# Exploring a minibinder against a MazG domain

The starting design is a 73-residue minibinder that sets a loop and its third helix against the target, with support from its second helix. The target is a Chloroflexota protein containing a putative MazG NTP pyrophosphohydrolase catalytic core domain. All structures and binding effects here are predicted, not measured.

Target sequence: MEFQKMVHRAMDLRKKYDLKETELYGSSSTASQLAEGFASDVSNLIKFMQAEHGQRDIANSTDRIESQLAHCLWSVITISQMRGIDLERAFMESMDRLETHMMEADE

Starting binder: SDALVERMIQAALSTGNPSVSFADMTLEEIKAIWKDLNAYFDKYAGKTLTKEQENIVDTFRRQFFREITKLEQ

Backbone model:
Amino acid sequence: MEFQKMVHRAMDLRKKYDLKETELYGSSSTASQLAEGFASDVSNLIKFMQAEHGQRDIANSTDRIESQLAHCLWSVITISQMRGIDLERAFMESMDRLETHMMEADE
Amino acid sequence: SDALVERMIQAALSTGNPSVSFADMTLEEIKAIWKDLNAYFDKYAGKTLTKEQENIVDTFRRQFFREITKLEQ
């Protein structure tokens, strides 16, 4: 499945949330508000992983990791699209730069 | 219940981060706080809240709404 299919699915769902939020609150979420939601998603993931290794007591933590990772990806996709970022290109360029830096640091 | 929201506002001002982890919360707890956030906004936005405080409460109520929809699937 192409990454762009995932982007389209994520944005179709974001549009539905935008409609609901506009109905409830008169406007949809800003990119900054979505970034705060992403921070919440990451915090949830950390707590589920702690529970999986016995550091916390949270019911169904193993099953919740899968969906929480999907929600993290949804957040990253939606923020990038709202900012006009070509996420696939940005990711590939970032991986290339990290690999180059890692290889040079050994020297 | 106003007191809870006021504590959330102060925590967010202190950290600069209006976000919450829901991992330890039940759906009923999340819904209850969501209602408190909405009521607080309705009572005080455009009246006694600064713009920063309004943004904090608005950001929280959107986070809680989104979490409710995730858990009710």

Each change is made to the binder and judged against the working design, the best so far.

## p.Arg61Ser

Problem: Arg61, in helix 3, rests against target Tyr25. How should a serine variant rank?

Solution: Far below the working design, with no reliable predicted pose. Serine is probably too short to cover the aromatic ring.

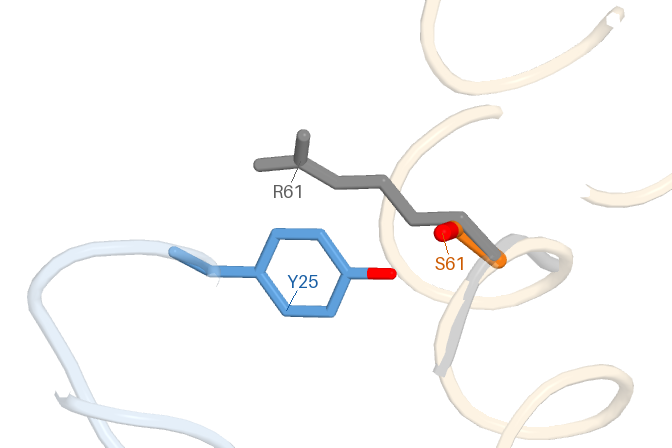
p.Arg61Ser overlaid on the earlier pose, with the old side chain gray, the new orange and target Tyr25 blue. Each close-up shows one of several predicted models, with close polar atoms joined by dashes; the text follows the consensus of the predictions, so the two can differ.

## p.Ala23Ser/p.Arg62Asn

Problem: Loop residue Ala23 touches target Asn44, Lys47 and Phe48. Arg62, in helix 3, salt-bridges target Glu21 and contacts Tyr25 and Ser27. Is this pair affinity-enhancing, reducing or neutral?

Solution: Strongly affinity-reducing, as predicted. Placement becomes uncertain, perhaps because arginine's network is lost, though neither change is isolated.

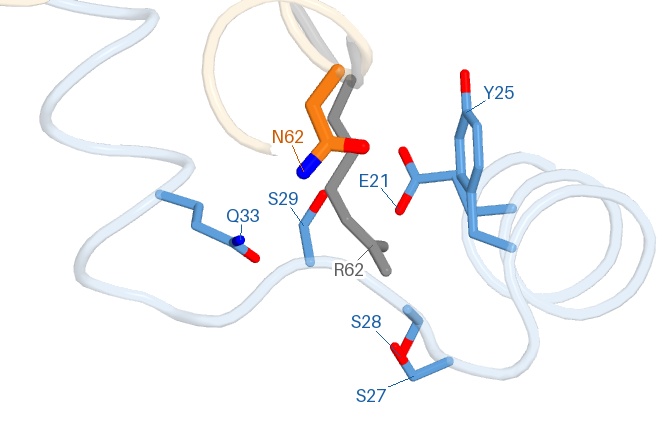
p.Arg62Asn near target Glu21, Tyr25 and Ser27.

## p.Arg62Tyr/p.Arg66Gln

Problem: These helix 3 arginines pair with target Glu21 and Asp41, respectively. What is the outcome of replacing both?

Solution: A large predicted reduction in binding. No dependable pose emerges, possibly because neutral side chains cannot form either salt bridge.

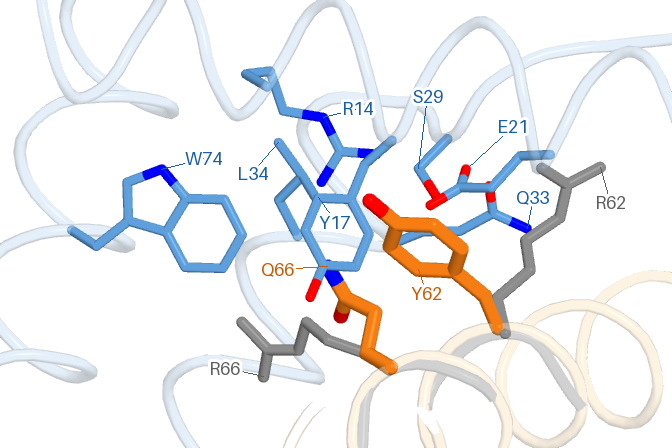
p.Arg62Tyr/p.Arg66Gln overlaid on the earlier pose, near target Tyr17, Glu21 and Trp74.

## p.Ser21Asp/p.Leu71Val

Problem: Loop residue Ser21 touches target Ser43 and hydrogen-bonds to Asn44 and Lys47; binder Leu71 grazes target Arg64. Do these changes strengthen or weaken the complex?

Solution: They weaken the modelled complex. Asp21 salt-bridges target Lys47 but drops serine's other partners, and Val71 makes no lasting contact. Either change could be responsible.

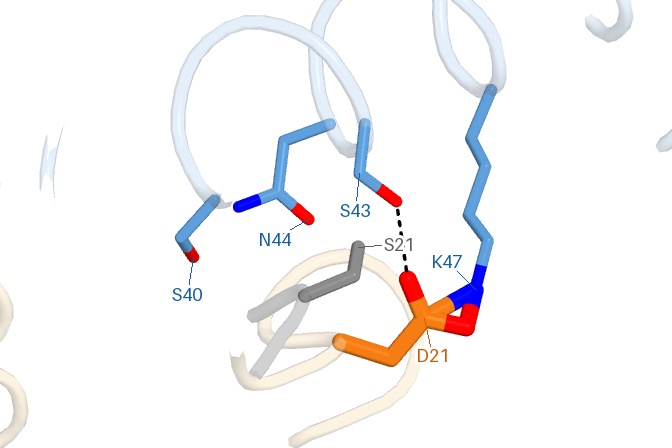
p.Ser21Asp near target Ser43, Asn44 and Lys47.

## p.Val20Leu

Problem: The loop backbone at Val20 hydrogen-bonds to target Ser40. Where should leucine rank?

Solution: About level with the working design in predicted binding. The bond survives, plausibly because it needs no particular side chain. Valine stays.

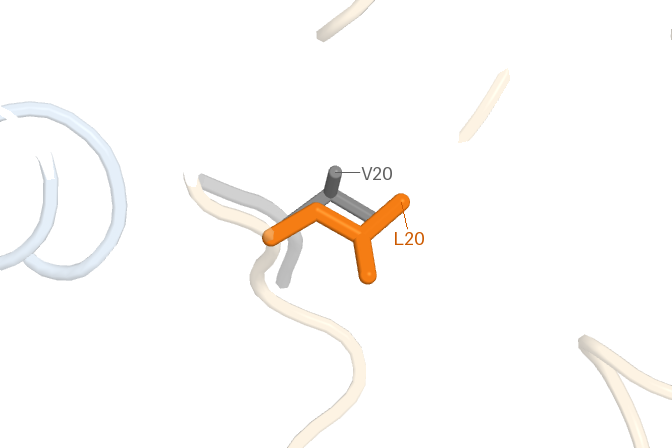
p.Val20Leu, with no target residue close enough to draw.

## p.Asp58Glu/p.Arg62Gln

Problem: In helix 3, Asp58 hydrogen-bonds to target Gln33, while Arg62 engages target Glu21, Tyr25 and Ser27. Which affinity category fits these changes?

Solution: Sharply affinity-reducing, with no trustworthy computed pose. Glutamine's lack of charge may matter, as may the longer acid.

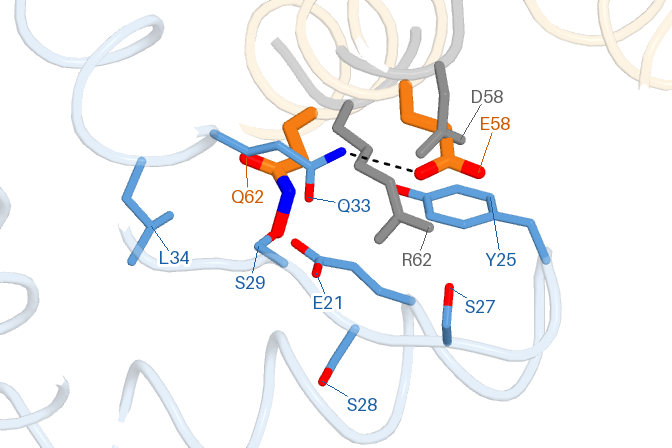
p.Asp58Glu/p.Arg62Gln near target Glu21, Tyr25 and Gln33.

## p.Ala23Leu

Problem: Ala23 nestles against target Lys47 and Phe48, its backbone bonded to target Asn44. What does leucine do to binding?

Solution: A reduction is predicted. Leucine reaches target Ile58, but the backbone bond disappears, as do binder Asp24's salt bridges. The added bulk probably displaces the loop.

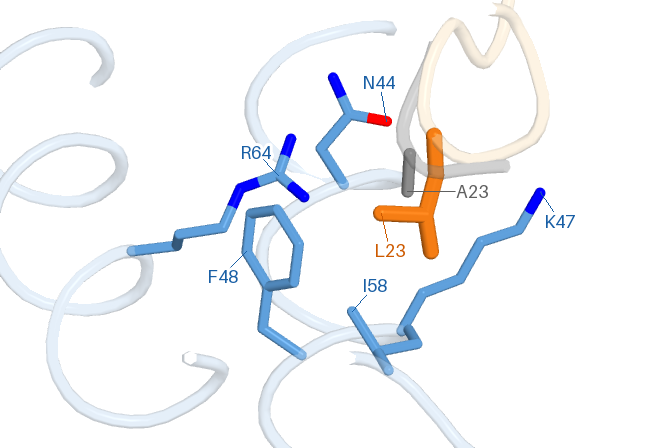
p.Ala23Leu near target Lys47, Phe48 and Ile58.

## p.Phe22Leu

Problem: Loop residue Phe22 bonds to target Asn44 through its backbone. Does leucine strengthen or weaken the complex?

Solution: It weakens the predicted complex. That bond persists, while binder Asn38 loses its hydrogen bond to target Tyr25. The local contacts do not explain the result.

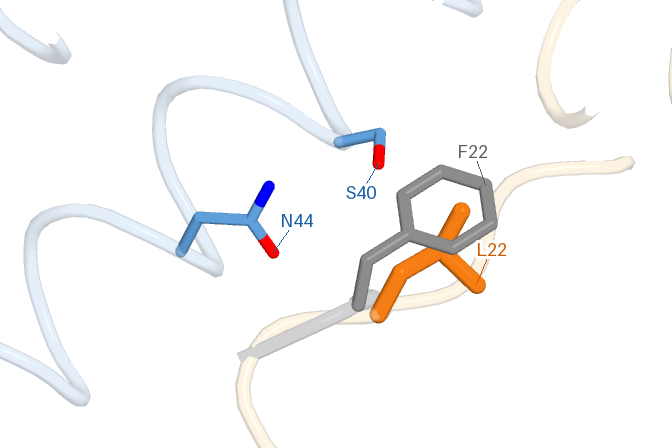
p.Phe22Leu near target Ser40 and Asn44.

## p.Arg66Gln

Problem: Arg66 salt-bridges target Asp41. How should glutamine alone rank?

Solution: Roughly level in predicted binding, so arginine stays. Glutamine hydrogen-bonds to target Arg14 and touches Tyr17 and Trp74, perhaps compensating. This implicates p.Arg62Tyr in the earlier pair.

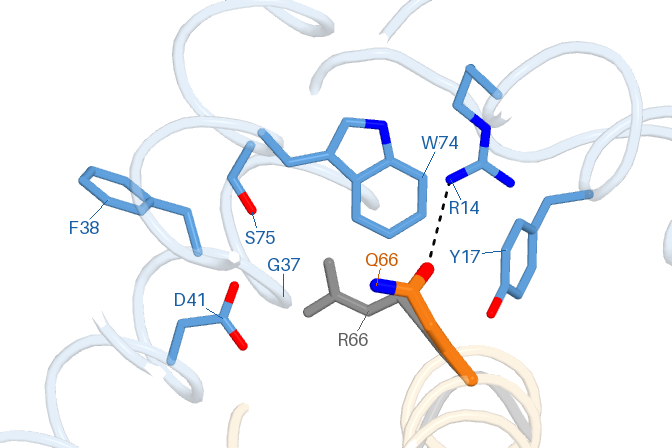
p.Arg66Gln near target Arg14, Tyr17, Asp41 and Trp74.

## p.Arg66Ala

Problem: Alanine removes most of the side chain that reaches target Asp41. Is that affinity-enhancing, reducing or neutral?

Solution: Affinity-neutral in the model, and not adopted. Alanine only brushes target Tyr17, suggesting that this salt bridge is dispensable.

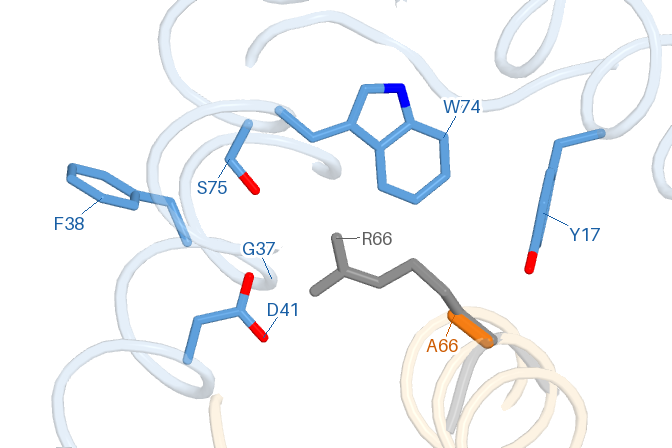
p.Arg66Ala near target Tyr17 and Asp41.

## p.Pro18Ala

Problem: Loop residue Pro18 leans on target Glu36. What is the binding outcome with alanine?

Solution: A predicted improvement, carried forward. Ala18's backbone hydrogen-bonds to target Glu36, and binder Ser19 settles against target Ser40. Alanine has the backbone NH that proline lacks, which likely explains the gain.

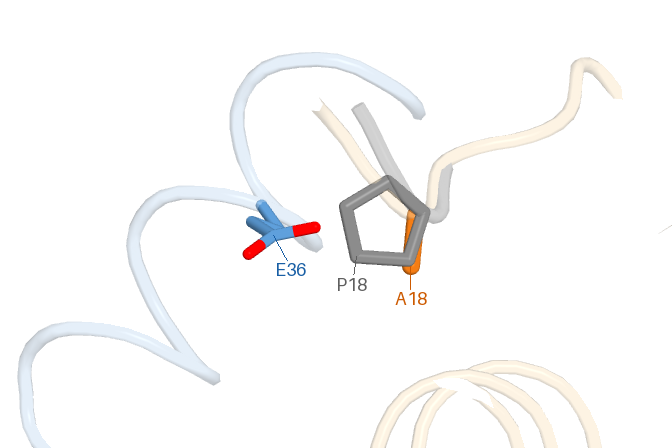
p.Pro18Ala beside target Glu36.

## p.Thr59Tyr/p.Arg62Ser

Problem: In helix 3, Thr59 contacts target Gln33 and Glu36, and Arg62 holds target Glu21, Tyr25 and Ser27. Do these replacements strengthen or weaken the complex?

Solution: They greatly weaken predicted binding, leaving the pose unresolved. Tyrosine may crowd the interface, or serine may fall short of arginine's partners.

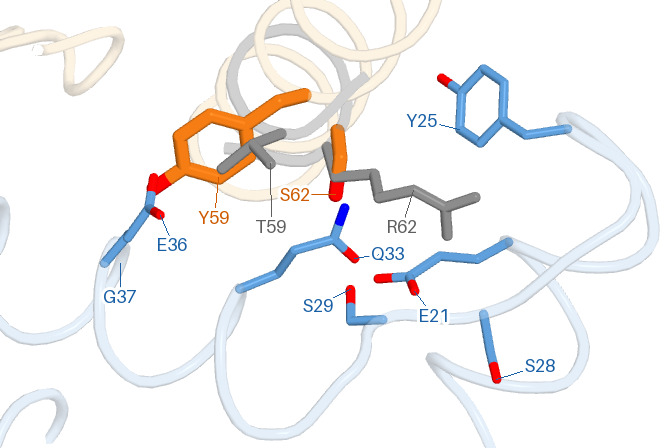
p.Thr59Tyr/p.Arg62Ser near target Glu21, Gln33 and Glu36.

## p.Ala23Pro/p.Gln63His

Problem: Ala23's backbone bonds to target Asn44, and Gln63, in helix 3, touches target Gly37. Where should this pair rank?

Solution: Below the working design in predicted binding. His63 adds contact with target Ser40, while Pro23 keeps its packing but loses the bond. Proline's missing NH is a plausible but unproven cause.

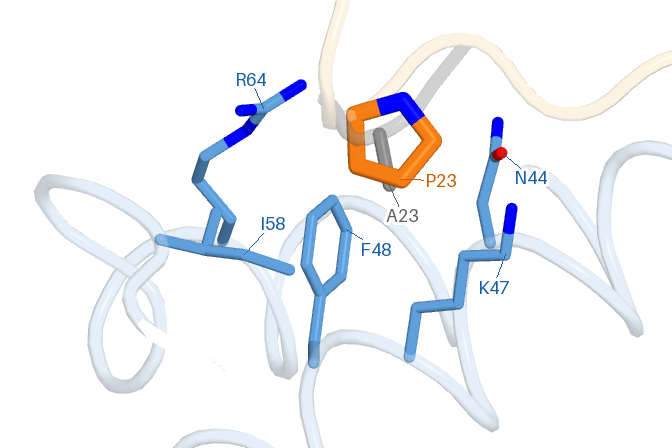
p.Ala23Pro near target Asn44, Lys47 and Phe48.

## p.Lys70Phe

Problem: Lys70, late in helix 3, salt-bridges target Asp41 and touches His71. Which affinity category fits phenylalanine?

Solution: Affinity-enhancing by prediction, and kept. Phe70 lies against target His71 and Trp74, an aromatic patch that apparently suits a ring better than a charge.

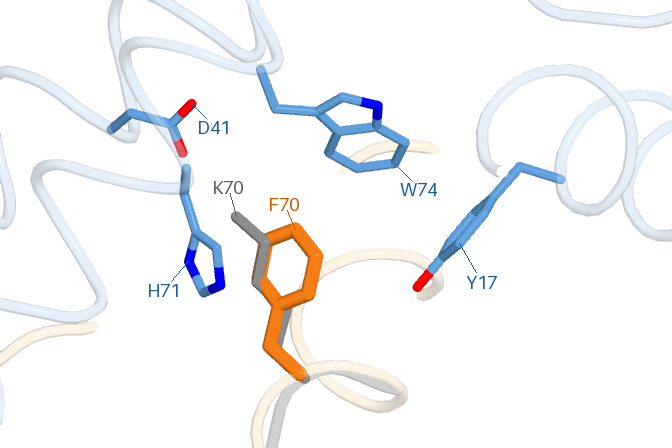
p.Lys70Phe near target Asp41, His71 and Trp74.

## p.Asn17Arg/p.Asp24Glu

Problem: In the loop, Asn17 skims target Glu36, and Asp24 salt-bridges target Lys47 and Arg56. What is the outcome of changing both?

Solution: Predicted binding improves, and both are kept. Arg17 makes only glancing contact; Glu24 retains the bridges and adds packing against target Arg56 and Ile58. Its longer reach may help, but the two effects cannot be separated.

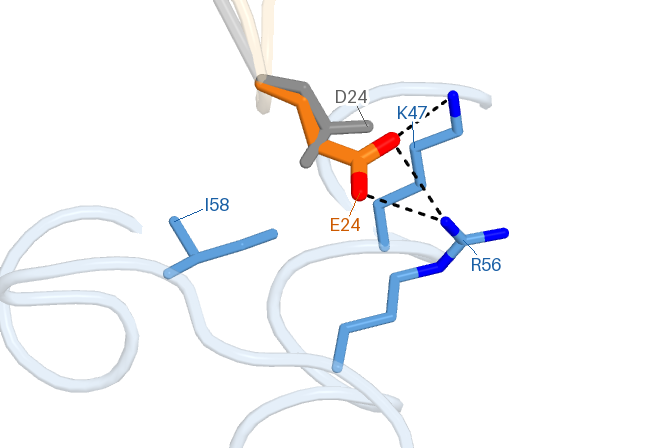
p.Asp24Glu near target Lys47, Arg56 and Ile58.

## p.Gln63Arg

Problem: Gln63 now hydrogen-bonds to target Glu36's backbone and touches Ser40. Does arginine strengthen or weaken the complex?

Solution: It weakens the computed complex, despite a salt bridge to target Asp41. Binder Arg66 leaves target Gly37 and approaches target Arg14, so charge repulsion may outweigh the gain.

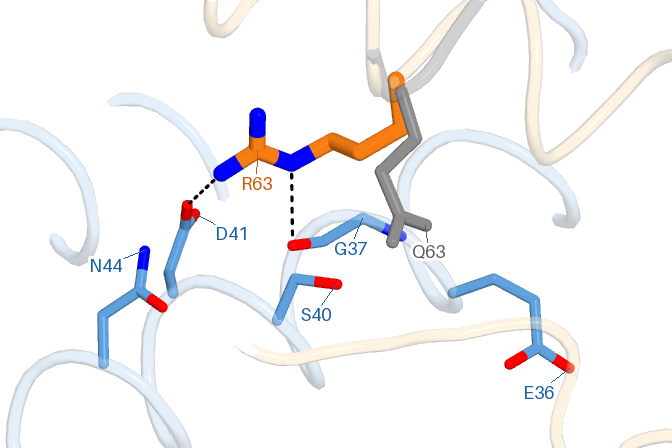
p.Gln63Arg near target Glu36, Gly37 and Asp41.

## p.Phe65Ile

Problem: Phe65, in helix 3, covers target Lys20, Glu21 and Leu24. How should isoleucine rank?

Solution: About level in predicted binding, so phenylalanine stays. Isoleucine still meets target Lys20 and Leu24, and new helix 2 packing may offset binder Thr69's lost bond to target Tyr17.

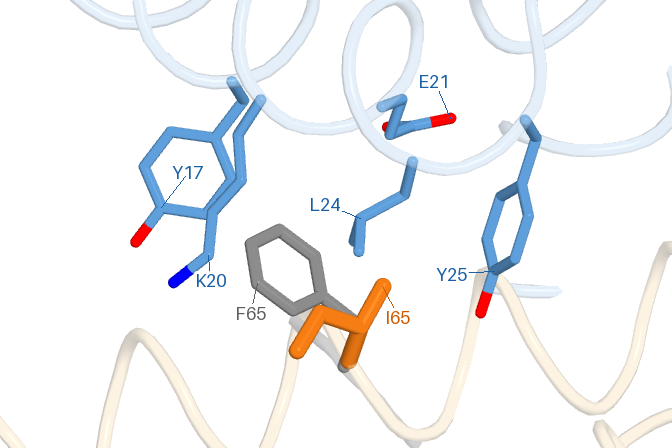
p.Phe65Ile near target Lys20, Glu21 and Leu24.

## p.Asp58Thr/p.Gln63Tyr

Problem: Asp58 hydrogen-bonds to target Gln33, and Gln63 to target Glu36's backbone. Is this pair affinity-enhancing, reducing or neutral?

Solution: Strongly affinity-reducing in the prediction, with no convincing placement. Lost hydrogen bonds or tyrosine's bulk could be responsible.

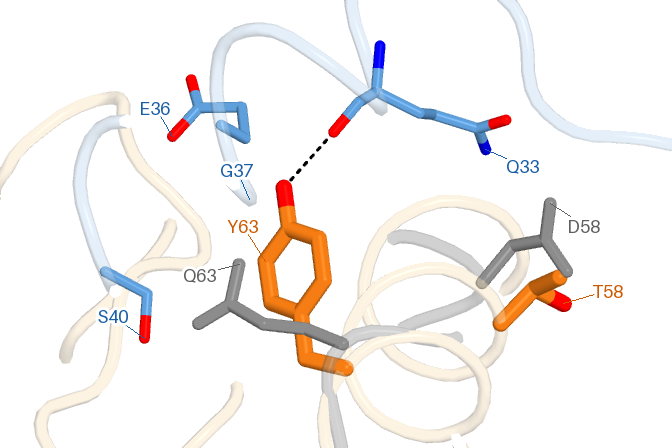
p.Asp58Thr/p.Gln63Tyr near target Gln33, Glu36 and Ser40.

## What this target wants

The best design carries p.Asn17Arg/p.Pro18Ala/p.Asp24Glu/p.Lys70Phe. It ranks far above the start in predicted binding, with a confidently modelled interface.

Final binder: SDALVERMIQAALSTGRASVSFAEMTLEEIKAIWKDLNAYFDKYAGKTLTKEQENIVDTFRRQFFREITFLEQ

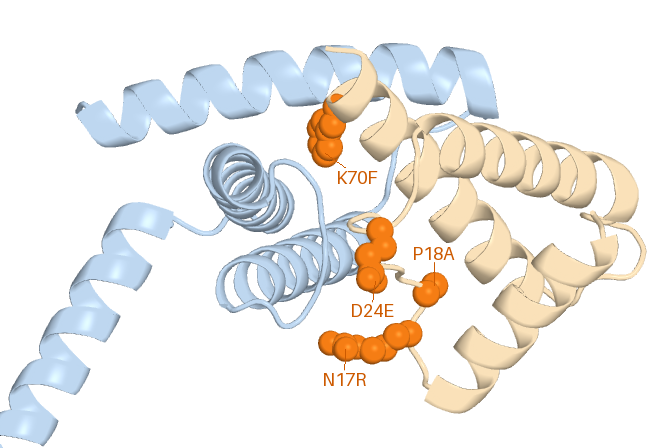
The final complex, with the target pale blue, the binder pale orange and changed side chains as orange spheres.

In the binder's loop, the predictions favor backbone hydrogen bonds to target Glu36, Ser40 and Asn44, with alanine at 18 and 23, and Ser21 and Phe22 retained. Glutamate at 24, tested only alongside Arg17, suits the target's basic Lys47 and Arg56.

On helix 3, they favor arginines at 61 and 62 around target Tyr25 and Glu21, glutamine at 63, and phenylalanine at 70. Every design replacing Arg62 fares far worse, although each carries a second change. Asp58 and Thr59, which bond to target Gln33, seem worth keeping on similarly indirect evidence. Position 65 accepts hydrophobic isoleucine, and 66 tolerates glutamine or alanine in the starting design.

The predictions discourage shortening Arg61, adding bulk or proline at 23, and placing another positive charge at 63. A new salt bridge alone does not ensure better predicted binding, particularly when neighboring contacts are lost with it.